# Design review: a minibinder against a Sphingomonas sugar-binding protein

The starting design was an 89-residue helical minibinder, set against the substrate-binding protein of an ABC-type sugar transport system from Sphingomonas.

Target sequence: MSRLSMRRTLIAMAATAALPALAAAAPGGETIYVHQYFSDDSYTEQVGRELDRCTQQGVQAGTLFGTWTPYVIDTPTAICRDGNKYPLE

Starting design: NKEEEERKEIVEEIKELIEEGASPEEILIFLMANAYTEAERWVFSQLFPGAPSDFGNKTAREKHKLFKKLKKIAEKNWKTIKKKVKELQ

Modelled complex:
């Protein structure tokens, strides 16, 4: 089960090519998160981690380290505006 | 070929999980956690028509939304999904 995801997730770097998709970007920017994935709903054993990517088009999928699960804790890390990261307010 | 060999390995693992008493949710988690190679995405799409081919490009939020949607489908259609698993390979 677990071996299948680790190496292959490091290769997933597809860029989203799109004409303007500004719906996700607010005037003051968009919050980006680190996403921690746990093995079950006790949230005790972390099995994956993913950081949102800040781009000029807004927040995009980040690289997944480890394994995705539905047992996720999202922690804000910064504000993304025009491809730049700013401290949380 | 190598992709067909991988497809068989994935299907066999799913069969074993079902024999061990895996729930529809647990099978869905397995598929979503491992939907990165061509073979993995192919098996996922056979069991869940409408599963996206670009799962690795989804943001963490989009993946969570997809999980909730497919969980309902899995629970409602579990008998059909198990039948399809037996028919694959």
């Amino acid at each position: 089960m677990s071996r299948l995801s680790m190496r292959r997730t490091l290769i997933a770097m597809a860029a989203t090519a799109a004409l303007p998709a500004l719906a996700a970007a607010a005037p003051g920017g968009e919050t980006i998160y680190v996403h921690q994935y746990f093995s079950d709903d006790s949230y005790t054993e972390q099995v994956g981690r993913e950081l949102d990517r800040c781009t000029q088009q807004g927040v995009q999928a980040g690289t997944l380290f480890g394994t995705w699960t539905p047992y996720v804790i999202d922690t804000p890390t910064a504000i993304c505006r025009d491809g730049n990261k700013y401290p949380l307010e | 070929n190598k992709e067909e060999e991988e497809r068989k390995e994935i299907v066999e693992e799913i069969k074993e999980l079902i024999e061990e008493g895996a729930s529809p949710e647990e099978i869905l988690i397995f598929l979503m956690a491992n939907a990165y190679t061509e073979a993995e995405r192919w098996v996922f799409s056979q069991l869940f028509p409408g599963a996206p081919s670009d799962f690795g490009n989804k943001t963490a939020r989009e993946k969570h939304k997809l999980f909730k949607k497919l969980k309902k489908i899995a629970e409602k259609n579990w008998k059909t999904i198990k039948k399809k698993v037996k028919e694959l390979q």

All structures and binding effects here were computed, not measured, and may be mistaken.

The binder sat on a hydrophobic target loop. From helix 2, I29 lay against target P70 and Y71, and M32 against target W68. From helix 4, F67 covered target W68 and P70, while K63 leaned on W68 and formed a salt bridge with target E50. Binder A60 met H35 on a target strand. In the binder's loops, T59 rested on target Q60 and A61, and Y36 on target L64.

Each round mutated the binder and was compared with the baseline, the best design up to that point.

## Helix 2 and the target's aromatic loop

Round 1 made A33P in helix 2, where the alanine grazed target T67 and W68. After this mutation, the binder showed a loss in predicted affinity and could not be placed reliably. Proline lacks a backbone NH and may have distorted the helix beside the loop. It was dropped.

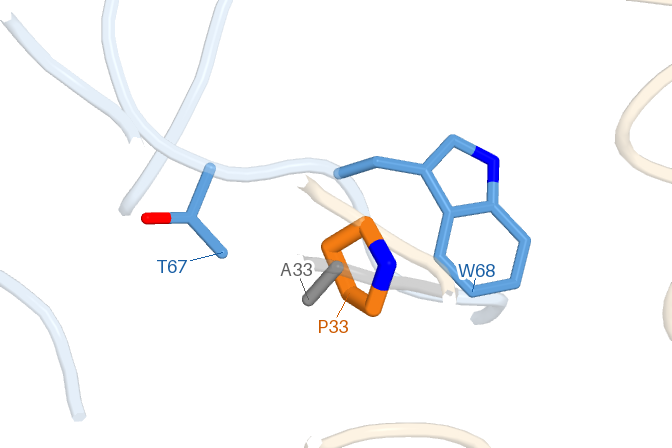
A33P beside target T67 and W68, with the old side chain gray, the new one orange and target residues blue. These views use one predicted model apiece and draw its polar contacts as dashes; the text follows the consensus of the predictions, so the two can differ.

Round 2 tried E25Q at a glutamate that brushed target Y71. The binder carrying it roughly matched the baseline in modelled binding and was not kept. Q25 lightly touched target A15 and Y71, and a shifted pose gave binder E13 and E16 salt bridges to target R8, with no evident net benefit.

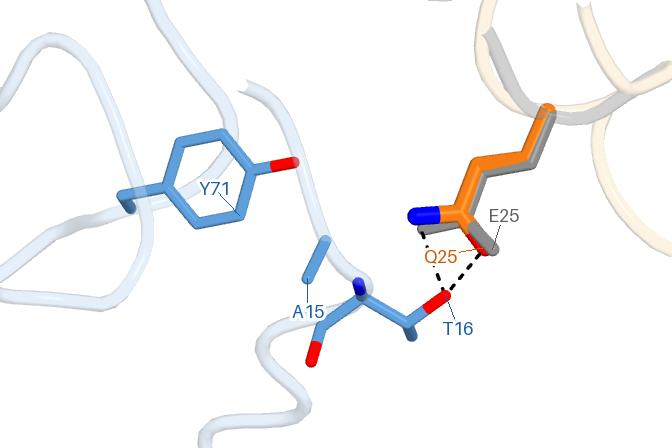
E25Q with target A15, T16 and Y71.

## The strand face and the outer helix

Round 3 introduced A60Y, replacing the alanine against target H35. The mutation severely compromised predicted affinity, leaving no dependable pose, so alanine stayed. The space between helix 4 and the target's strands was probably too tight for an aromatic ring.

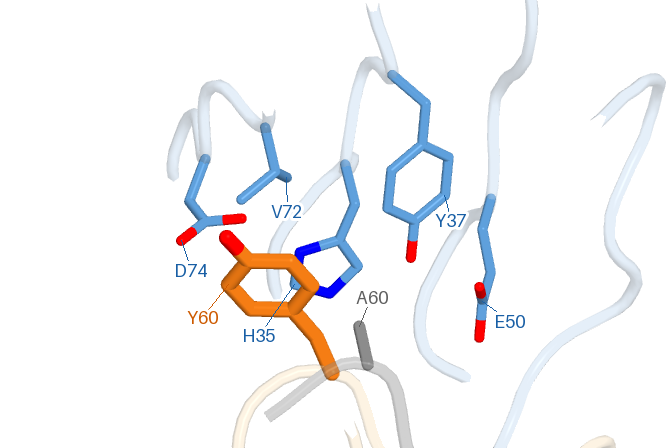
A60Y with target H35, Y37, E50, V72 and D74.

Round 4 reversed a charge with E6K, at a helix 1 position with no lasting target contact. In its presence, computed binding appeared essentially unaffected, and the baseline stood. The pose moved, but K6 found no partner either, which likely explains why its charge mattered little.

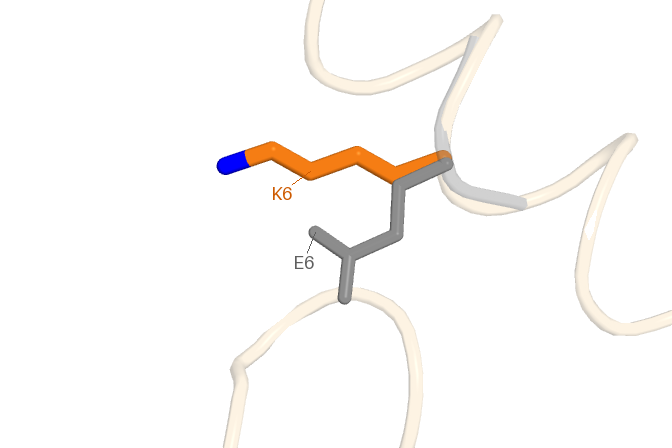
E6K, with no target residue near enough to draw.

## Around the target's tryptophan

Round 5 combined A33V+N34Q, at residues that skimmed target T67 and W68, and target L4, respectively. When the pair was applied, predicted binding went down sharply, and no reliable pose emerged. Branched valine suits helices less than alanine and may have crowded the loop, though its effect was not isolated.

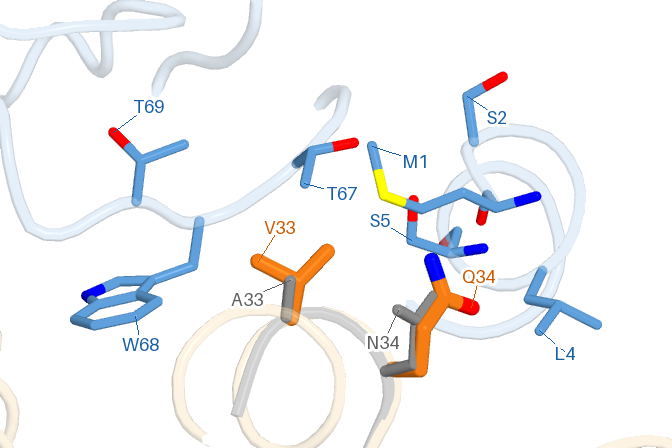
A33V+N34Q with target M1, S2, L4, S5, T67, W68 and T69.

Round 6 tested E13N+E25R+A33V, where the old residues made glancing contact with target M1, Y71 and the T67–W68 pair, in that order. After these mutations, the binder showed a large loss in computed affinity and had no trustworthy placement. Valine 33, shared with round 5, was the natural suspect, but remained unproven.

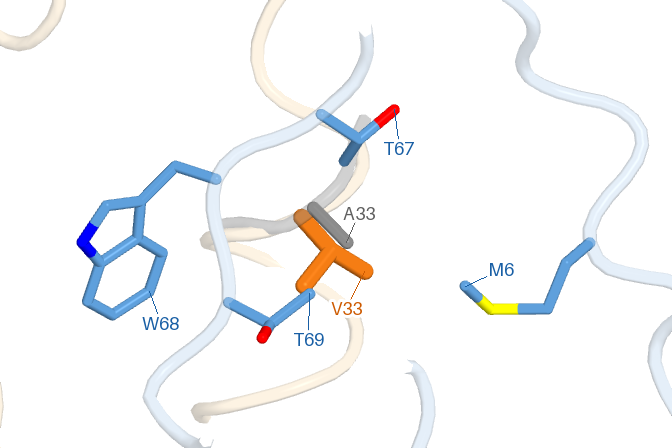
A33V with target M6, T67, W68 and T69.

Round 7 made E13F+N34T+K63R. Binder E13 and N34 had only grazed target M1 and L4, whereas K63 engaged target E50 and W68. The variant underperformed the baseline in predicted binding, and its pose was too uncertain for contacts to explain why. The starting design remained the baseline.

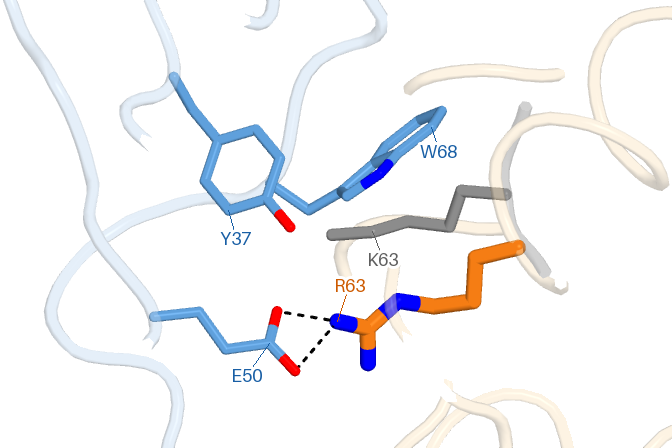
K63R with target Y37, E50 and W68.

## Helix 1 and the rim

Round 8 brought E6D+E25D+N57Q. Binder E6 had no stable partner, while E25 and N57 brushed target Y71 and A61. The mutations left predicted affinity about level and were set aside. D6 and D25 made no lasting contact, Q57 still brushed A61, and a shifted pose put binder F30 on target L4. Such conservative changes at the rim probably altered little that mattered.

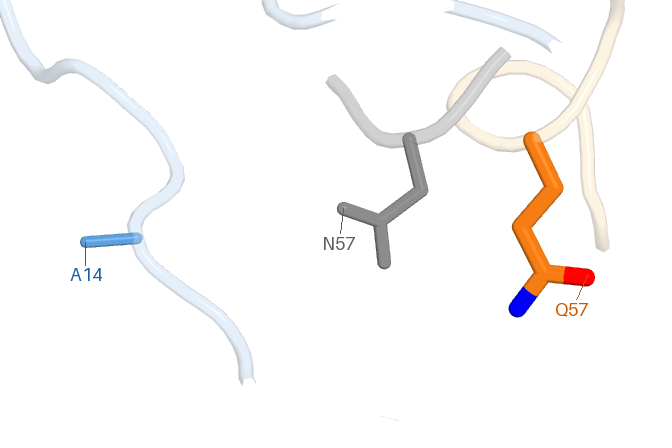
N57Q with target A14.

Round 9 paired E9D+T37V, at two positions without steady target contacts. With both present, modelled binding appeared about unchanged, and neither was retained. The new side chains also failed to engage the target, a likely reason for the flat result.

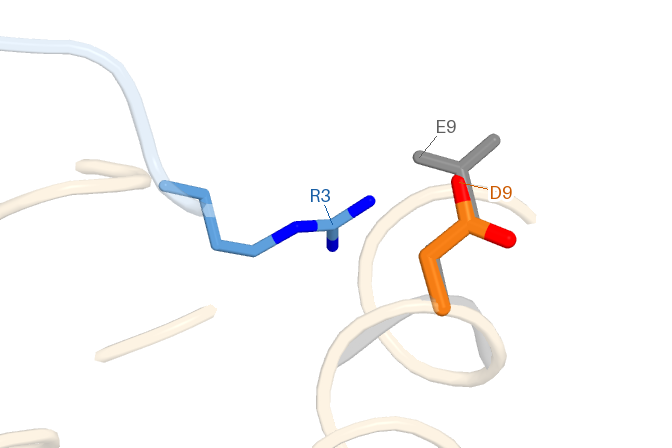
E9D with target R3.

Round 10 made E16K at another helix 1 glutamate that lacked a persistent partner. When it was applied, predicted binding went up, and the variant became the baseline. K16 itself held no contact, although binder F30 now lay against target R7. The binder's reduced negative charge may have played a part, but the contacts offered no direct explanation.

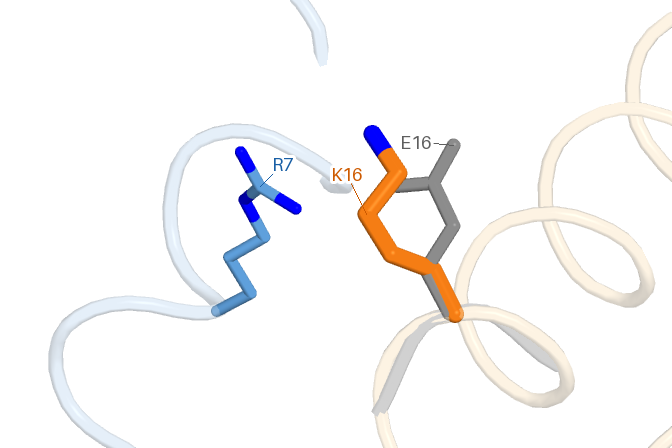
E16K with target R7.

## Helices 2 and 4 across the central patch

Round 11 added I10S+K58F+H64R+F67Y. Binder I10 had no steady contact, K58 grazed target E50 and A61, H64 grazed target P70, and F67 covered target W68 and P70. After these mutations, the binder showed a gain in predicted affinity, and all four were carried forward.

In the shifted pose, R64 lay on target V72 and formed a salt bridge with target D74, while Y67 preserved the aromatic packing. S10 stayed unengaged, F58 brushed target A61, and binder F30 left target R7. The longer reach at position 64 plausibly helped, but no single mutation could be credited.

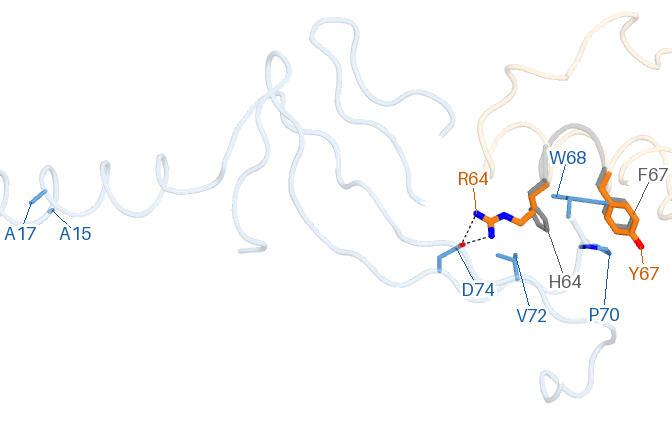
F67Y+H64R with target A15, A17, W68, P70, V72 and D74.

Round 12 tried I29Y+M32W+T59N+K63R. On the target, I29 had covered P70 and Y71, M32 had met W68, T59 had met Q60, and K63 had engaged E50 and W68. The binder carrying this set fell far below the baseline in modelled binding and was discarded.

The pose moved, with Y29 and N59 hydrogen bonding to the backbone of target W68 and V59. Binder Y29, A33 and F55 now pressed on W68, N59 still met Q60, and R63 kept the salt bridge. However, position 29 had left P70 and Y71, and positions 32 and 63 had left W68. The bulkier side chains probably disrupted a fit that new hydrogen bonds could not replace.

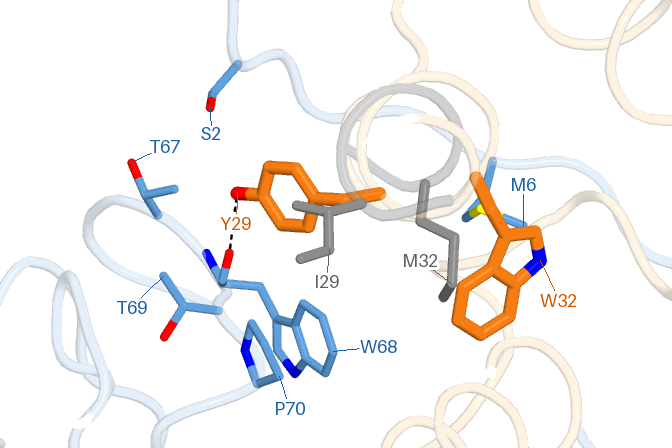
I29Y+M32W with target S2, M6, T67, W68, T69 and P70.

Round 13 made E25D+A60S+R64M. In this baseline, E25 hydrogen bonded to target Y71, A60 sat on target H35, and R64 engaged target V72 and D74. The mutations boosted predicted affinity and entered the baseline.

S60 stayed against H35 and hydrogen bonded to both it and target Y37, M64 settled on target P70, and D25 only brushed Y71. The salt bridge to D74 disappeared, as did that between binder K63 and target E50. Serine may have supplied a hydroxyl where tyrosine had been too large, and methionine a good nonpolar match for proline, though their contributions were not separated.

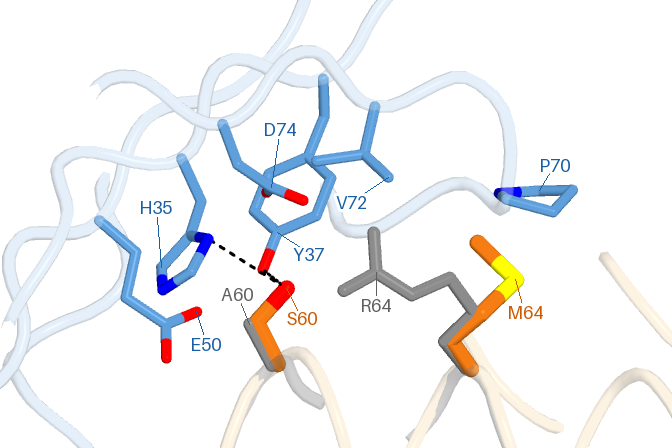
A60S+R64M with target H35, Y37, E50, P70, V72 and D74.

Round 14 tested F58L+R61E+Y67R. Binder F58 had skimmed target A61, R61 had lain against and hydrogen bonded to target Y33, and Y67 had covered target W68 and P70. In their presence, computed binding appeared greatly diminished, with no credible pose, and the set was rejected. Losing the ring at 67 was a likely cause, though the charge reversal at 61 could have contributed.

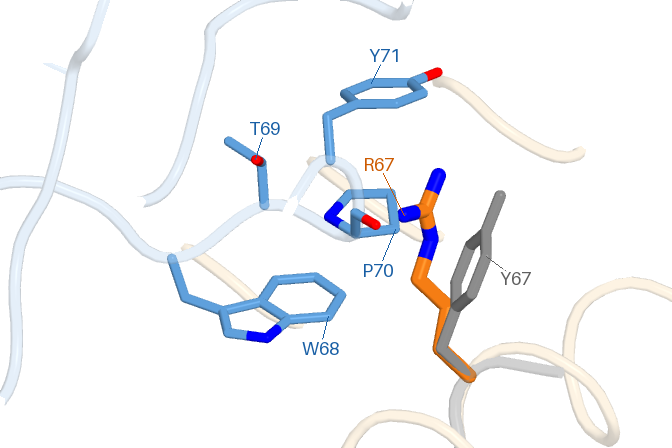
Y67R with target W68, T69, P70 and Y71.

## Flanking loops and outer surfaces

Round 15 combined G21Y+Y36Q+R61V. Binder G21 had no regular partner, Y36 by now only grazed target L64, and R61 engaged target Y33. When these were applied, predicted binding stayed about flat, so the baseline held. None of the new residues kept a steady contact, while a shifted pose brought binder A33 against target W68. The Y33 interaction therefore seemed dispensable, strengthening the suspicion of Y67R in round 14.

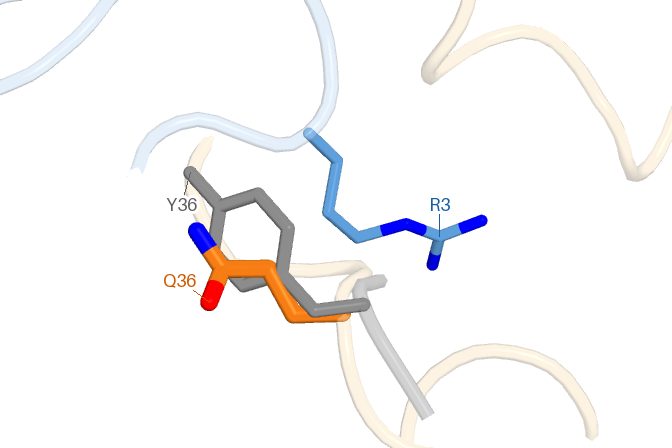
Y36Q with target R3.

Round 16 made E20R+E62D, in helices 1 and 4, where neither glutamate held a target contact. After the pair, the binder showed a gain in predicted affinity and became the baseline. The pose shifted, but neither new residue engaged the target, so the contacts left the gain unexplained.

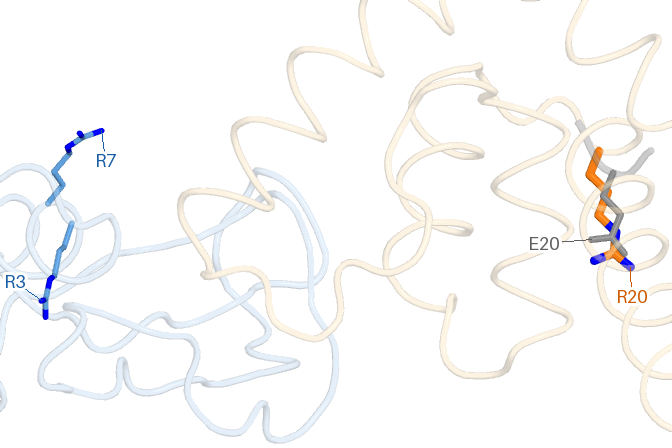
E20R with target R3 and R7.

## The interface as a whole

The best design came from round 16 and was predicted to bind far better than the start, with a confidently modelled interface. It carried I10S+E16K+E20R+E25D+K58F+A60S+E62D+H64M+F67Y.

Final design: NKEEEERKESVEEIKKLIERGASPDEILIFLMANAYTEAERWVFSQLFPGAPSDFGNFTSRDKMKLYKKLKKIAEKNWKTIKKKVKELQ

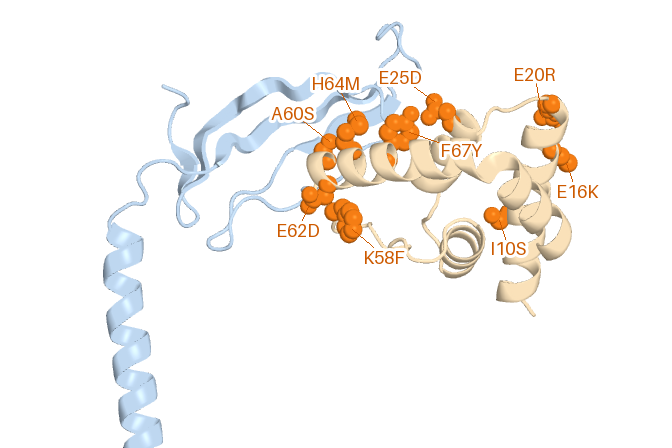
The final complex, with the target pale blue, the binder pale orange and side chains that differ from the start as orange spheres.

The predictions favored close nonpolar packing around target W68, P70 and Y71. That came from binder I29 and M32, the long chain of K63, methionine at 64, and phenylalanine or tyrosine at 67. Alongside, they favored a small residue at binder position 60, with serine able to hydrogen bond to target Y37 while resting on H35, and they retained binder T59 against target Q60. Salt bridges to target E50 and D74 appeared optional. Replacing glutamate with a basic residue helped predicted binding at binder position 16, and possibly at 20, but not at 6.

The predictions argued directly against proline at binder position 33 and tyrosine at 60. Valine at 33, large aromatics at 29 and 32, and arginine at 63 or 67 also looked worth avoiding, although that evidence came only from combined mutations.